Student: What is the target, and where does the binder sit?

Tutor: It is a bacterial transcriptional regulator of the ArsR family. The site spans helices, strands and loops, and is rich in arginine, with some acidic and nonpolar patches.

Student: Here is the target sequence: MARAGTSRTFTDTSEDARLAHAKQAPPSTETPPKPAHDLCEVEGFHPEAIARALSDLPDPNEAQRVADLFALLADPSRVRILHALAREELCVCDVAAVTGLSVSAVSHQLRLLRRAGAVAYRKEGRMAYYRLVDTRLAQLLQEVVQDAR

The starting binder is an antibody Fv: VH: DVQLQESGPSLVKPSQTLSLTCSVTGDSVTSGYWSWIRKFPGNRLEYMGYVSNRGSAWYNPSLKSRISITRDTSKNQYYLDLNSVTTEDTATYYCANDAGLYWGQGTLVTVSA VL: DIVLTQSPATLSVTPGNSVSLSCRASQSDDLTVHWYQQKSHESPRLLIKATSTLMSGIPSRFSGSGSGTDFTLSINSVETEDFGMYFCQQQEETPSTFGGGTKLEIK

Co-folded model of the target and the binder:
């Protein structure tokens, strides 16, 4: 897992504007209202700015890995489940008790997390125990939860 | 970044205890799950157990009464003790984080009279 | 214990060709596997976690797939650096287990 879990913002909108951007002054006369768009009135390229932006741009695979990591945190119930598992190796019933969710809802979320490789599962007798194995996800989660408080 | 390194004896006599140390740098031994895995001659791998982020351990039932995995948070190390060894315990021993992303270089331990 | 059977035991390939390595589980209830590469005198290197998630720093010519009891590691256009041993691991049922390995060697 890359360093993708640092506190970077989710801004994909820079690609919407990247065909910038030789500039002309906008017309001074009133025109009909237009939908609000983040578009240049003329198309142009700014080679030096483009070169700086490209110098450490994540490639598509790196970007996908970052997006997949943050998708795991894009559900309030999943955030709470992950936080509980970051503290303790817990069975499904214990996670349900901690989070206030039904056992079936917790089980569903845990299966999703397991298939993503974020948690590991072991059966001991009739109990299924889960642990958070993705340490970079755990570190990211700790940081963002602290910031949200 | 994160690095693991095994240390300990390369030769152990039958019936003795095999004791190994894993030194962890770049991460804390309290921030995850830390495992021991061994590779026998013939390339068979066996997952031995782990120590948890809170210091409790889980052991493979095949080893249960012979194995102990512990840690020392002040040294940022965790340990393997395998009691009553036989020649069948001859293997390369690895420490690794439980996610399998970081591994030590491995240390060959030969059990021989 | 879940037994993971890897086949073939040895796979000879000319660099540039593509290969698929098989890992079959003795039983399955929503199982996933991890794939490792191990070259001579090196420690294992995690390539793929949870059946299909390619790890950071691993070339995109590697991919993983499978479900149920059948899992595959694919290498498109094998390069000389790819020769070595490949292992699958399940970490879902106690105890965690590894496959017996596939040796990828030059033809």
């Amino acid at each position: 897992m890359a360093r993708a879990g640092t506190s970077r913002t989710f801004t994909d909108t820079s690609e919407d504007a990247r065909l910038a951007h030789a500039k002309q002054a906008p017309p001074s006369t009133e025109t009909p209202p237009k939908p609000a768009h983040d578009l240049c009135e003329v198309e142009g390229f700014h080679p030096e700015a483009i070169a700086r932006a490209l110098s450490d741009l994540p490639d598509p695979n790196e970007a996908q890995r970052v997006a997949d990591l943050f998708a795991l945190l894009a559900d309030p119930s999943r955030v709470r489940i992950l936080h509980a598992l970051a503290r303790e190796e817990l069975c499904v019933c214990d996670v349900a008790a901690v989070t206030g969710l039904s056992v079936s809802a917790v089980s569903h979320q845990l299966r999703l997390l397991r298939r993503a490789g974020a948690v590991a599962y072991r059966k001991e007798g009739r109990m299924a125990y889960y642990r958070l194995v993705d340490t970079r996800l755990a570190q990211l989660l700790q940081e963002v939860v602290q910031d949200a408080r | 970044d994160v690095q693991l390194q095994e240390s300990g004896p390369s030769l152990v006599k039958p019936s003795q205890t095999l004791s190994l140390t894993c030194s962890v740098t770049g991460d804390s031994v309290t921030s995850g799950y830390w495992s021991w895995i061994r590779k026998f001659p013939g390339n068979r791998l066996e997952y031995m157990g782990y120590v948890s982020n809170r210091g409790s351990a889980w052991y493979n039932p095949s080893l249960k009464s012979r194995i102990s995995i512990t840690r020392d948070t002040s040294k940022n190390q965790y340990y393997l003790d395998l009691n009553s060894v036989t020649t069948e315990d001859t293997a390369t021993y690895y420490c690794a984080n439980d996610a399998g992303l970081y591994w030590g270089q491995g240390t060959l331990v030969t059990v021989s009279a | 214990d879940i037994v993971l059977t890897q086949s073939p035991a040895t796979l000879s390939v000319t660099p540039g060709n593509s290969v698929s390595l098989s890992c079959r589980a003795s039983q399955s209830d929503d199982l996933t596997v991890h794939w490792y590469q191990q070259k001579s005198h090196e420690s294992p290197r995690l390539l793929i976690k949870a059946t299909s998630t390619l790890m950071s720093g691993i070339p995109s010519r590697f991919s993983g797939s499978g479900s149920g009891t059948d899992f595959t590691l694919s290498i498109n256009s094998v390069e000389t650096e790819d020769f070595g041993m490949y292992f699958c691991q399940q970490q879902e049922e106690t105890p965690s287990t590894f496959g017996g390995g596939t040796k990828l060697e030059i033809k």

How should I read the results?

Tutor: All structures and binding effects here are computed, not measured. HC and LC mark the binder's heavy and light chains, and residues without a chain label are the target's. Numbering runs sequentially along each chain. Each variant is built on and compared with the incumbent, the best design so far.

Student: What does LC T94S do? In CDR-L3, LC T94 hydrogen-bonds to the backbone of K123.

Tutor: Predicted binding hardly changes, so the starting design remains the incumbent. The serine rests against R122 instead, and HC Y102 loses its hydrogen bond to R136. The gains and losses may cancel.

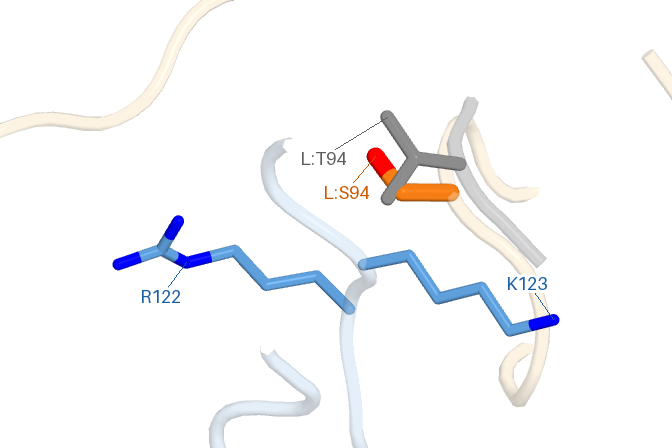
LC T94S is shown near R122 and K123, with the old side chain gray, the new one orange and target residues blue. The close-ups each come from a single predicted structure, whose polar contacts are dashed; only those that persist from model to model count as bonds in the text.

Student: And HC G32T + HC Y33D, in CDR-H1? The glycine grazes T135, and the tyrosine packs against R131.

Tutor: This variant is predicted to bind much worse and has no reliable placement on the target. Aspartate may be a poor substitute for a ring against R131, or threonine may strain the loop; the pair cannot tell us which.

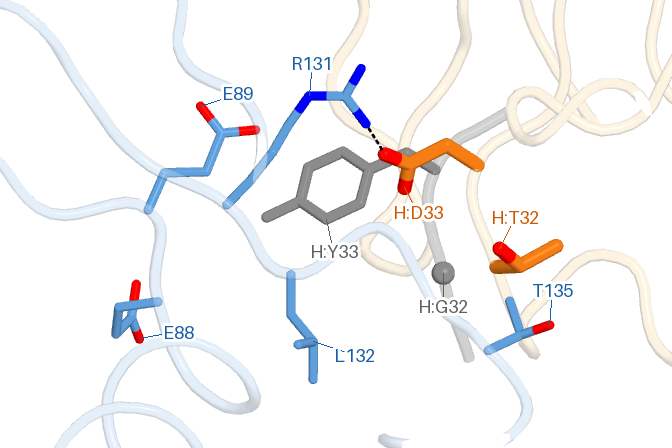
HC G32T + HC Y33D is shown with E88, E89, R131, L132 and T135.

Student: What about LC D30Q + LC K49N? LC D30, in CDR-L1, forms salt bridges with R114 and R115 and a backbone hydrogen bond to R114. Framework residue LC K49 pairs with D134.

Tutor: The pair is expected to hurt, and its position on the target is uncertain. Both substitutions remove a charge that complements the target, so either could be responsible.

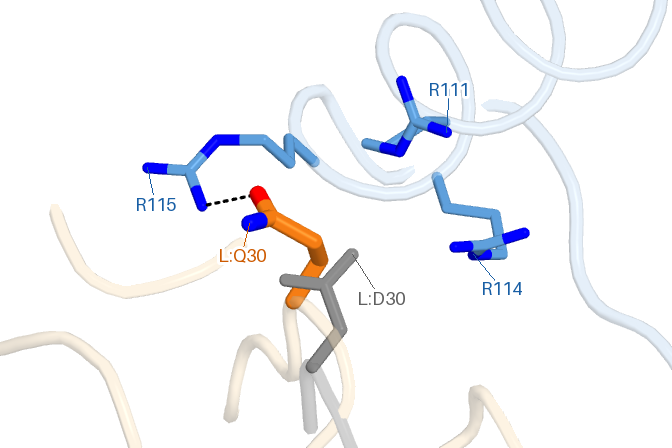
LC D30Q is shown with R111, R114 and R115.

Student: LC E93, in CDR-L3, only brushes Y121 and K123. How does LC E93F fare?

Tutor: It is predicted to bind worse. No trustworthy arrangement emerges, so contacts cannot explain it, though a bulky, rigid ring may fit badly here.

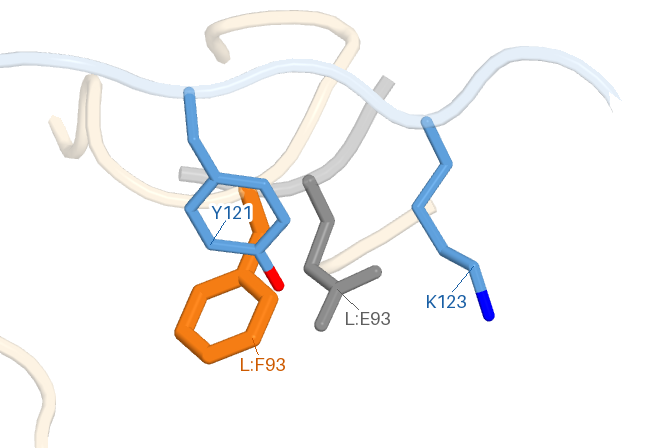
LC E93F is shown beside Y121 and K123.

Student: Take LC E92N + LC T94S. LC E92 lies against R114 in a salt bridge, and LC T94 bonds to the K123 backbone.

Tutor: The variant is predicted to bind better and becomes the incumbent. The asparagine still lies against R114, while the serine touches R122 and hydrogen-bonds to the Y121 backbone. The HC Y102 bond to R136 goes again. Since LC T94S alone was neutral, LC E92N seems to make the difference, perhaps by letting the loop settle against the target's strand.

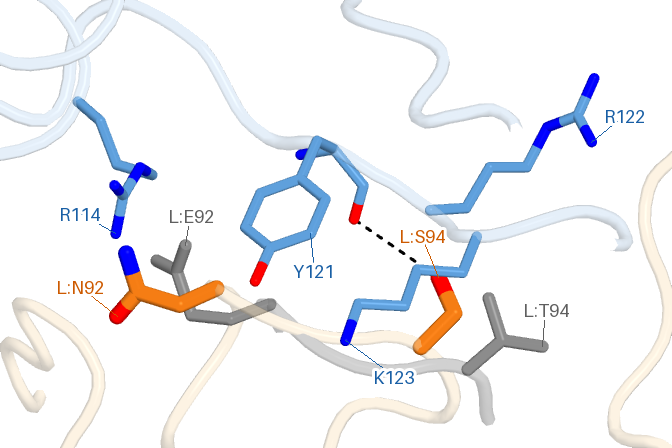
LC E92N + LC T94S is shown with R114, Y121, R122 and K123.

Student: In CDR-H2, HC Y50 hydrogen-bonds to E89 and R122 and packs against E89 and R131. What happens with HC Y50W?

Tutor: It is expected to make little difference, and the incumbent stays. Tryptophan keeps the packing but drops those hydrogen bonds, and the LC S94 bond to Y121 also goes. That suggests the ring matters more than the hydroxyl.

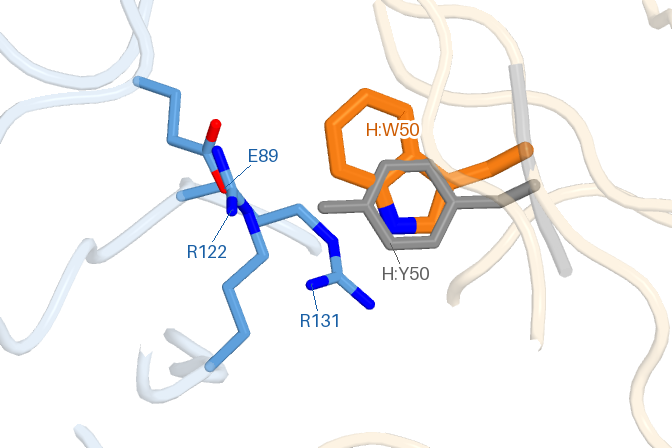
HC Y50W is shown among E89, R122 and R131.

Student: And HC Y50V, replacing that same tyrosine against E89, R122 and R131?

Tutor: Predicted binding is far worse, with no dependable placement. Valine is probably too short to cover the surface that either aromatic ring reaches.

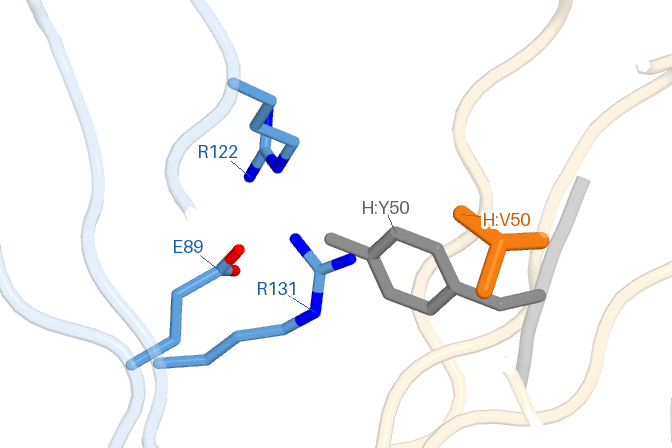
HC Y50V is shown among E89, R122 and R131.

Student: What of LC Q91T + LC E93D? In the incumbent's CDR-L3, LC Q91 rests on A120 and LC E93 on Y121.

Tutor: The two are predicted to leave binding about level, so neither is kept. Threonine only skims A120 and Y121, aspartate skims K123, and LC S94 loses its bond to Y121. Those contacts apparently contribute little at this stage.

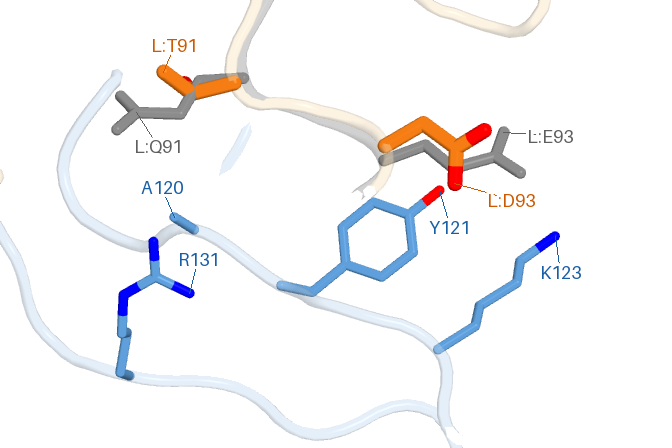
LC Q91T + LC E93D is shown with A120, Y121, K123 and R131.

Student: HC A99, in CDR-H3, makes only glancing contact with V133. What does HC A99D do?

Tutor: It is expected to help, and it joins the incumbent. The aspartate packs against V133 and D134 and hydrogen-bonds to both the side chain and backbone of T135, which HC N97 now bonds to as well. Those bonds, at the start of a target helix, seem to outweigh repulsion from nearby D134.

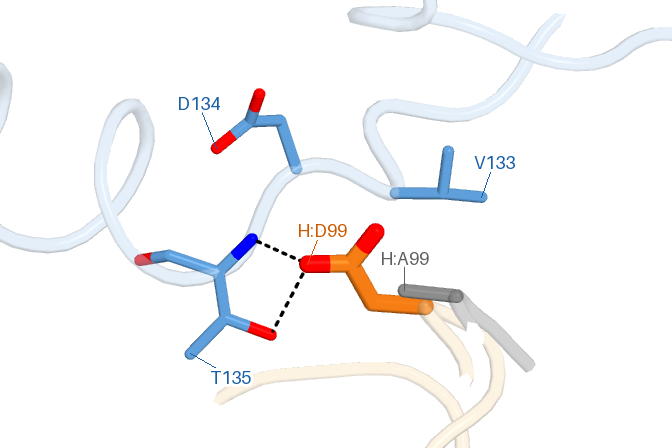
HC A99D is shown beside V133, D134 and T135.

Student: How about LC D30N + LC L54R? LC D30 still pairs with R114 and R115, and LC L54, in CDR-L2, just reaches R65.

Tutor: This variant is predicted to bind worse. Asparagine offers a hydrogen bond to R115 in place of the salt bridges, and the new arginine brings positive charge close to R65. LC E93 gains contact with K123, but both substitutions plausibly weaken the charge match.

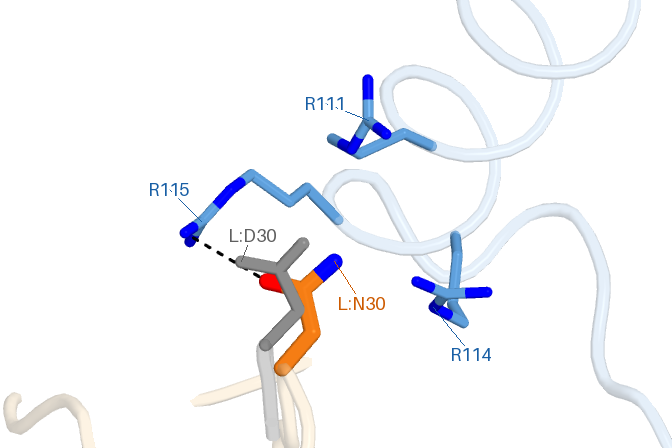
LC D30N is shown with R111, R114 and R115.

Student: And HC D98F + LC A50L? HC D98, in CDR-H3, forms a salt bridge with R131, and LC A50, in CDR-L2, sits against A116.

Tutor: Together they are expected to hurt badly. The binder adopts a different pose, with phenylalanine on V133 and leucine on A116. Losing the salt bridge, crowding A116, or both could be the cause.

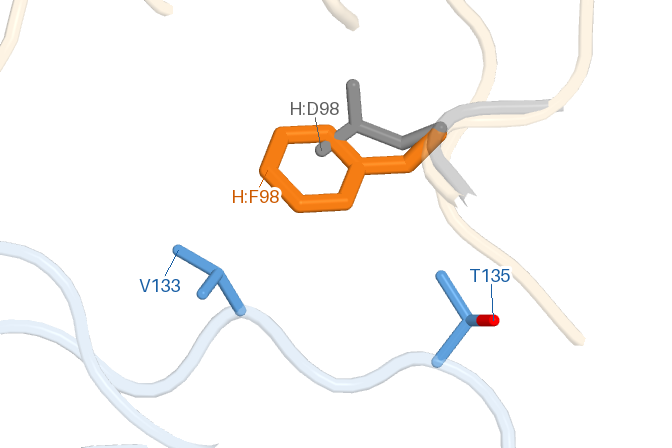
HC D98F is shown with V133 and T135, with the old binder laid onto the new pose.

Student: What about HC D98E + LC Q91G? HC D98 pairs with R131, while LC Q91 now only brushes A120, Y121 and R131.

Tutor: This variant is predicted to bind much better and takes over as incumbent. Glutamate keeps the salt bridge and also packs against V133, while glycine lightly touches V119 and A120. HC Y33 gains contact with E89 and LC L54 a backbone hydrogen bond to R65, although LC D30 loses its backbone bond to R114 and HC R54 nears the like-charged R87. A longer acid and a roomier CDR-L3 may let the binder seat more closely, but neither substitution can be credited alone.

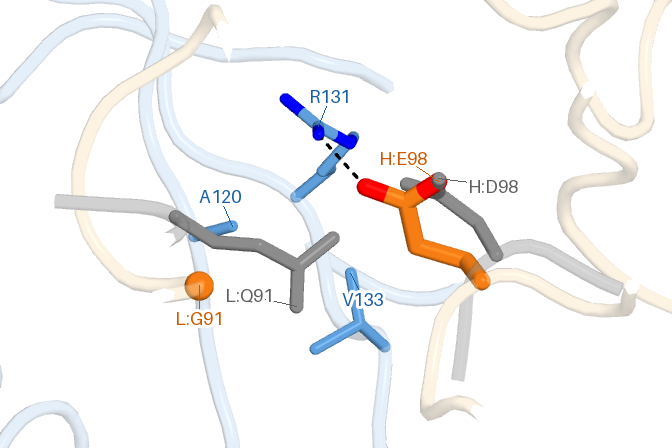
HC D98E + LC Q91G is shown with A120, R131 and V133.

Student: Consider LC T32D + LC N92D. LC T32, in CDR-L1, packs against R115, and LC N92 now hydrogen-bonds to the backbones of R114 and Y121.

Tutor: The pair is predicted to bind far worse, and its placement is unreliable. Aspartate lacks asparagine's side-chain hydrogen-bond donor, and more acids beside LC D30 may repel one another. Nearby arginines evidently do not guarantee that an acid suits.

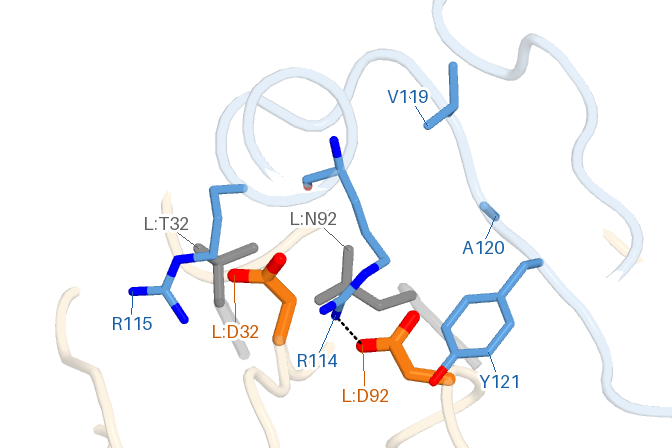
LC T32D + LC N92D is shown with R114, R115, V119, A120 and Y121.

Student: HC Y33 now lies against both E89 and R131. How does HC Y33H compare?

Tutor: Binding is expected to stay much the same, so tyrosine remains. Histidine keeps the R131 packing and hydrogen-bonds to E89, while LC D30 loses its salt bridge with R115. A smaller ring appears to be enough here.

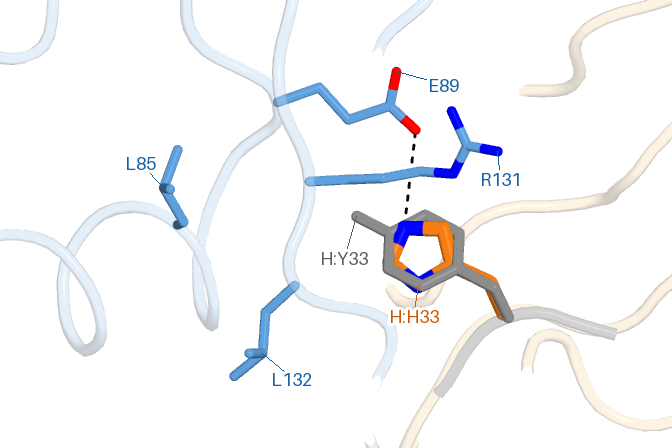
HC Y33H is shown with L85, E89, R131 and L132.

Student: And LC A50V, where the alanine sits against A116?

Tutor: That substitution is expected to hurt. Valine still touches A116, and HC R54 is no longer close to R87, so the contacts offer no clear explanation. The spot may be too tight for more than a methyl group, which would also fit the leucine variant.

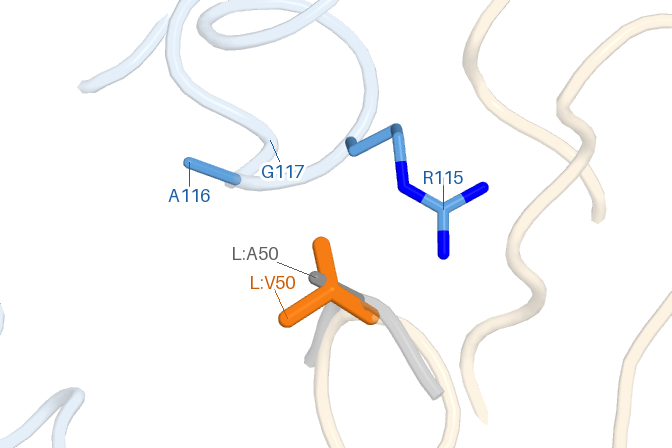
LC A50V is shown beside R115, A116 and G117.

Student: What about LC D30Q + LC E93I? LC D30 now packs against R111 and forms salt bridges with R111, R114 and R115. LC E93 packs against and hydrogen-bonds to Y121, and pairs with K123.

Tutor: The variant is predicted to bind much worse. The pose shifts, leaving glutamine resting on R111 and isoleucine on Y121, without those polar bonds. Removing both acids probably costs too much attraction to this basic surface.

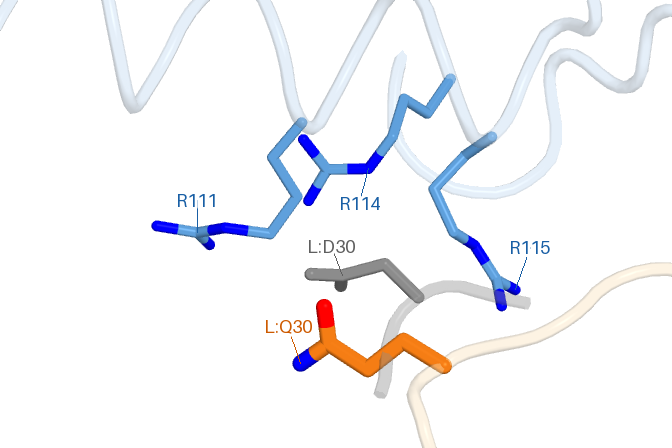
LC D30Q is shown with R111, R114 and R115.

Student: And LC D30E + LC E93L, replacing the same acids, one facing R111, R114 and R115, the other Y121 and K123?

Tutor: Predicted binding is about unchanged, so the incumbent stands. Glutamate packs against R111 and keeps a salt bridge with R115, while leucine lies against Y121 and K123. Compared with the previous variant, this suggests that charge matters more at LC 30 than at LC 93, though leucine may also fit better than isoleucine.

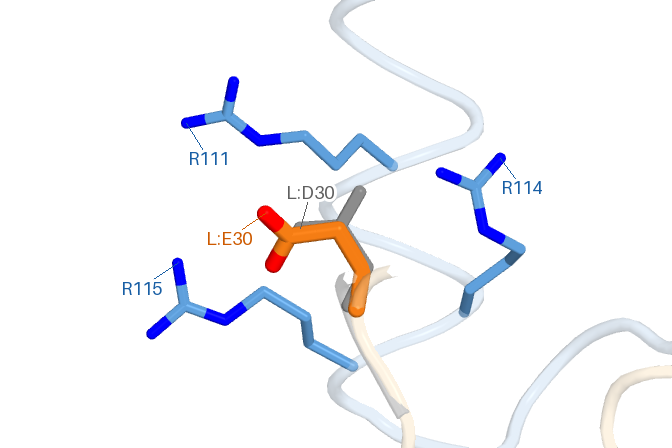
LC D30E is shown with R111, R114 and R115.

Student: Which design is best overall?

Tutor: The one carrying HC D98E + HC A99D + LC Q91G + LC E92N + LC T94S. It is predicted to bind far better than the start, and its modelled interface is confident.

Its sequence is: VH: DVQLQESGPSLVKPSQTLSLTCSVTGDSVTSGYWSWIRKFPGNRLEYMGYVSNRGSAWYNPSLKSRISITRDTSKNQYYLDLNSVTTEDTATYYCANEDGLYWGQGTLVTVSA VL: DIVLTQSPATLSVTPGNSVSLSCRASQSDDLTVHWYQQKSHESPRLLIKATSTLMSGIPSRFSGSGSGTDFTLSINSVETEDFGMYFCQQGNESPSTFGGGTKLEIK

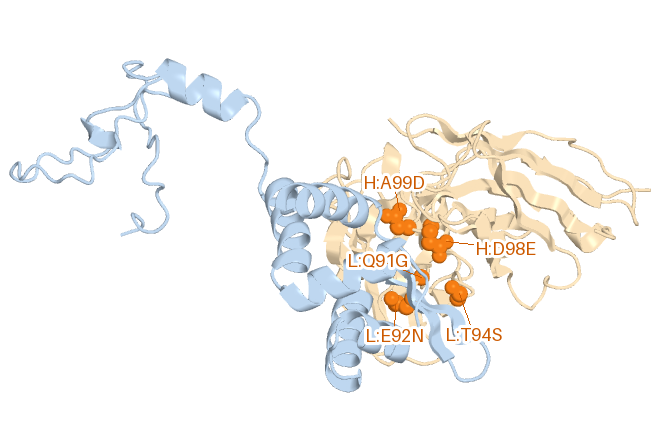
The whole final complex is shown with the target pale blue, the binder pale orange and the side chains that differ from the start as orange spheres.

Student: So what does this target want from a binder?

Tutor: The predictions favor acids in particular places: glutamate at HC 98 for R131 and V133, aspartate at HC 99 for T135, and aspartate or glutamate at LC 30 for the R111, R114 and R115 cluster. Of these, only HC A99D was tested alone. They also favor rings against E89 and R131: tyrosine or histidine at HC 33, and tyrosine or tryptophan at HC 50. The best design retains HC R54 opposite E88 and LC K49 opposite D134.

Along the strand around Y121, the favored combination is small or neutral, with glycine at LC 91, asparagine at LC 92 and serine at LC 94, the last two bonding to the target's backbone. LC 50 does best as alanine.

The predictions argue against valine at HC 50, phenylalanine at LC 93 and extra bulk at LC 50. On the weaker evidence of paired substitutions, they also discourage removing the charge at LC 30 or HC 98, and adding acids at LC 32 and LC 92 together.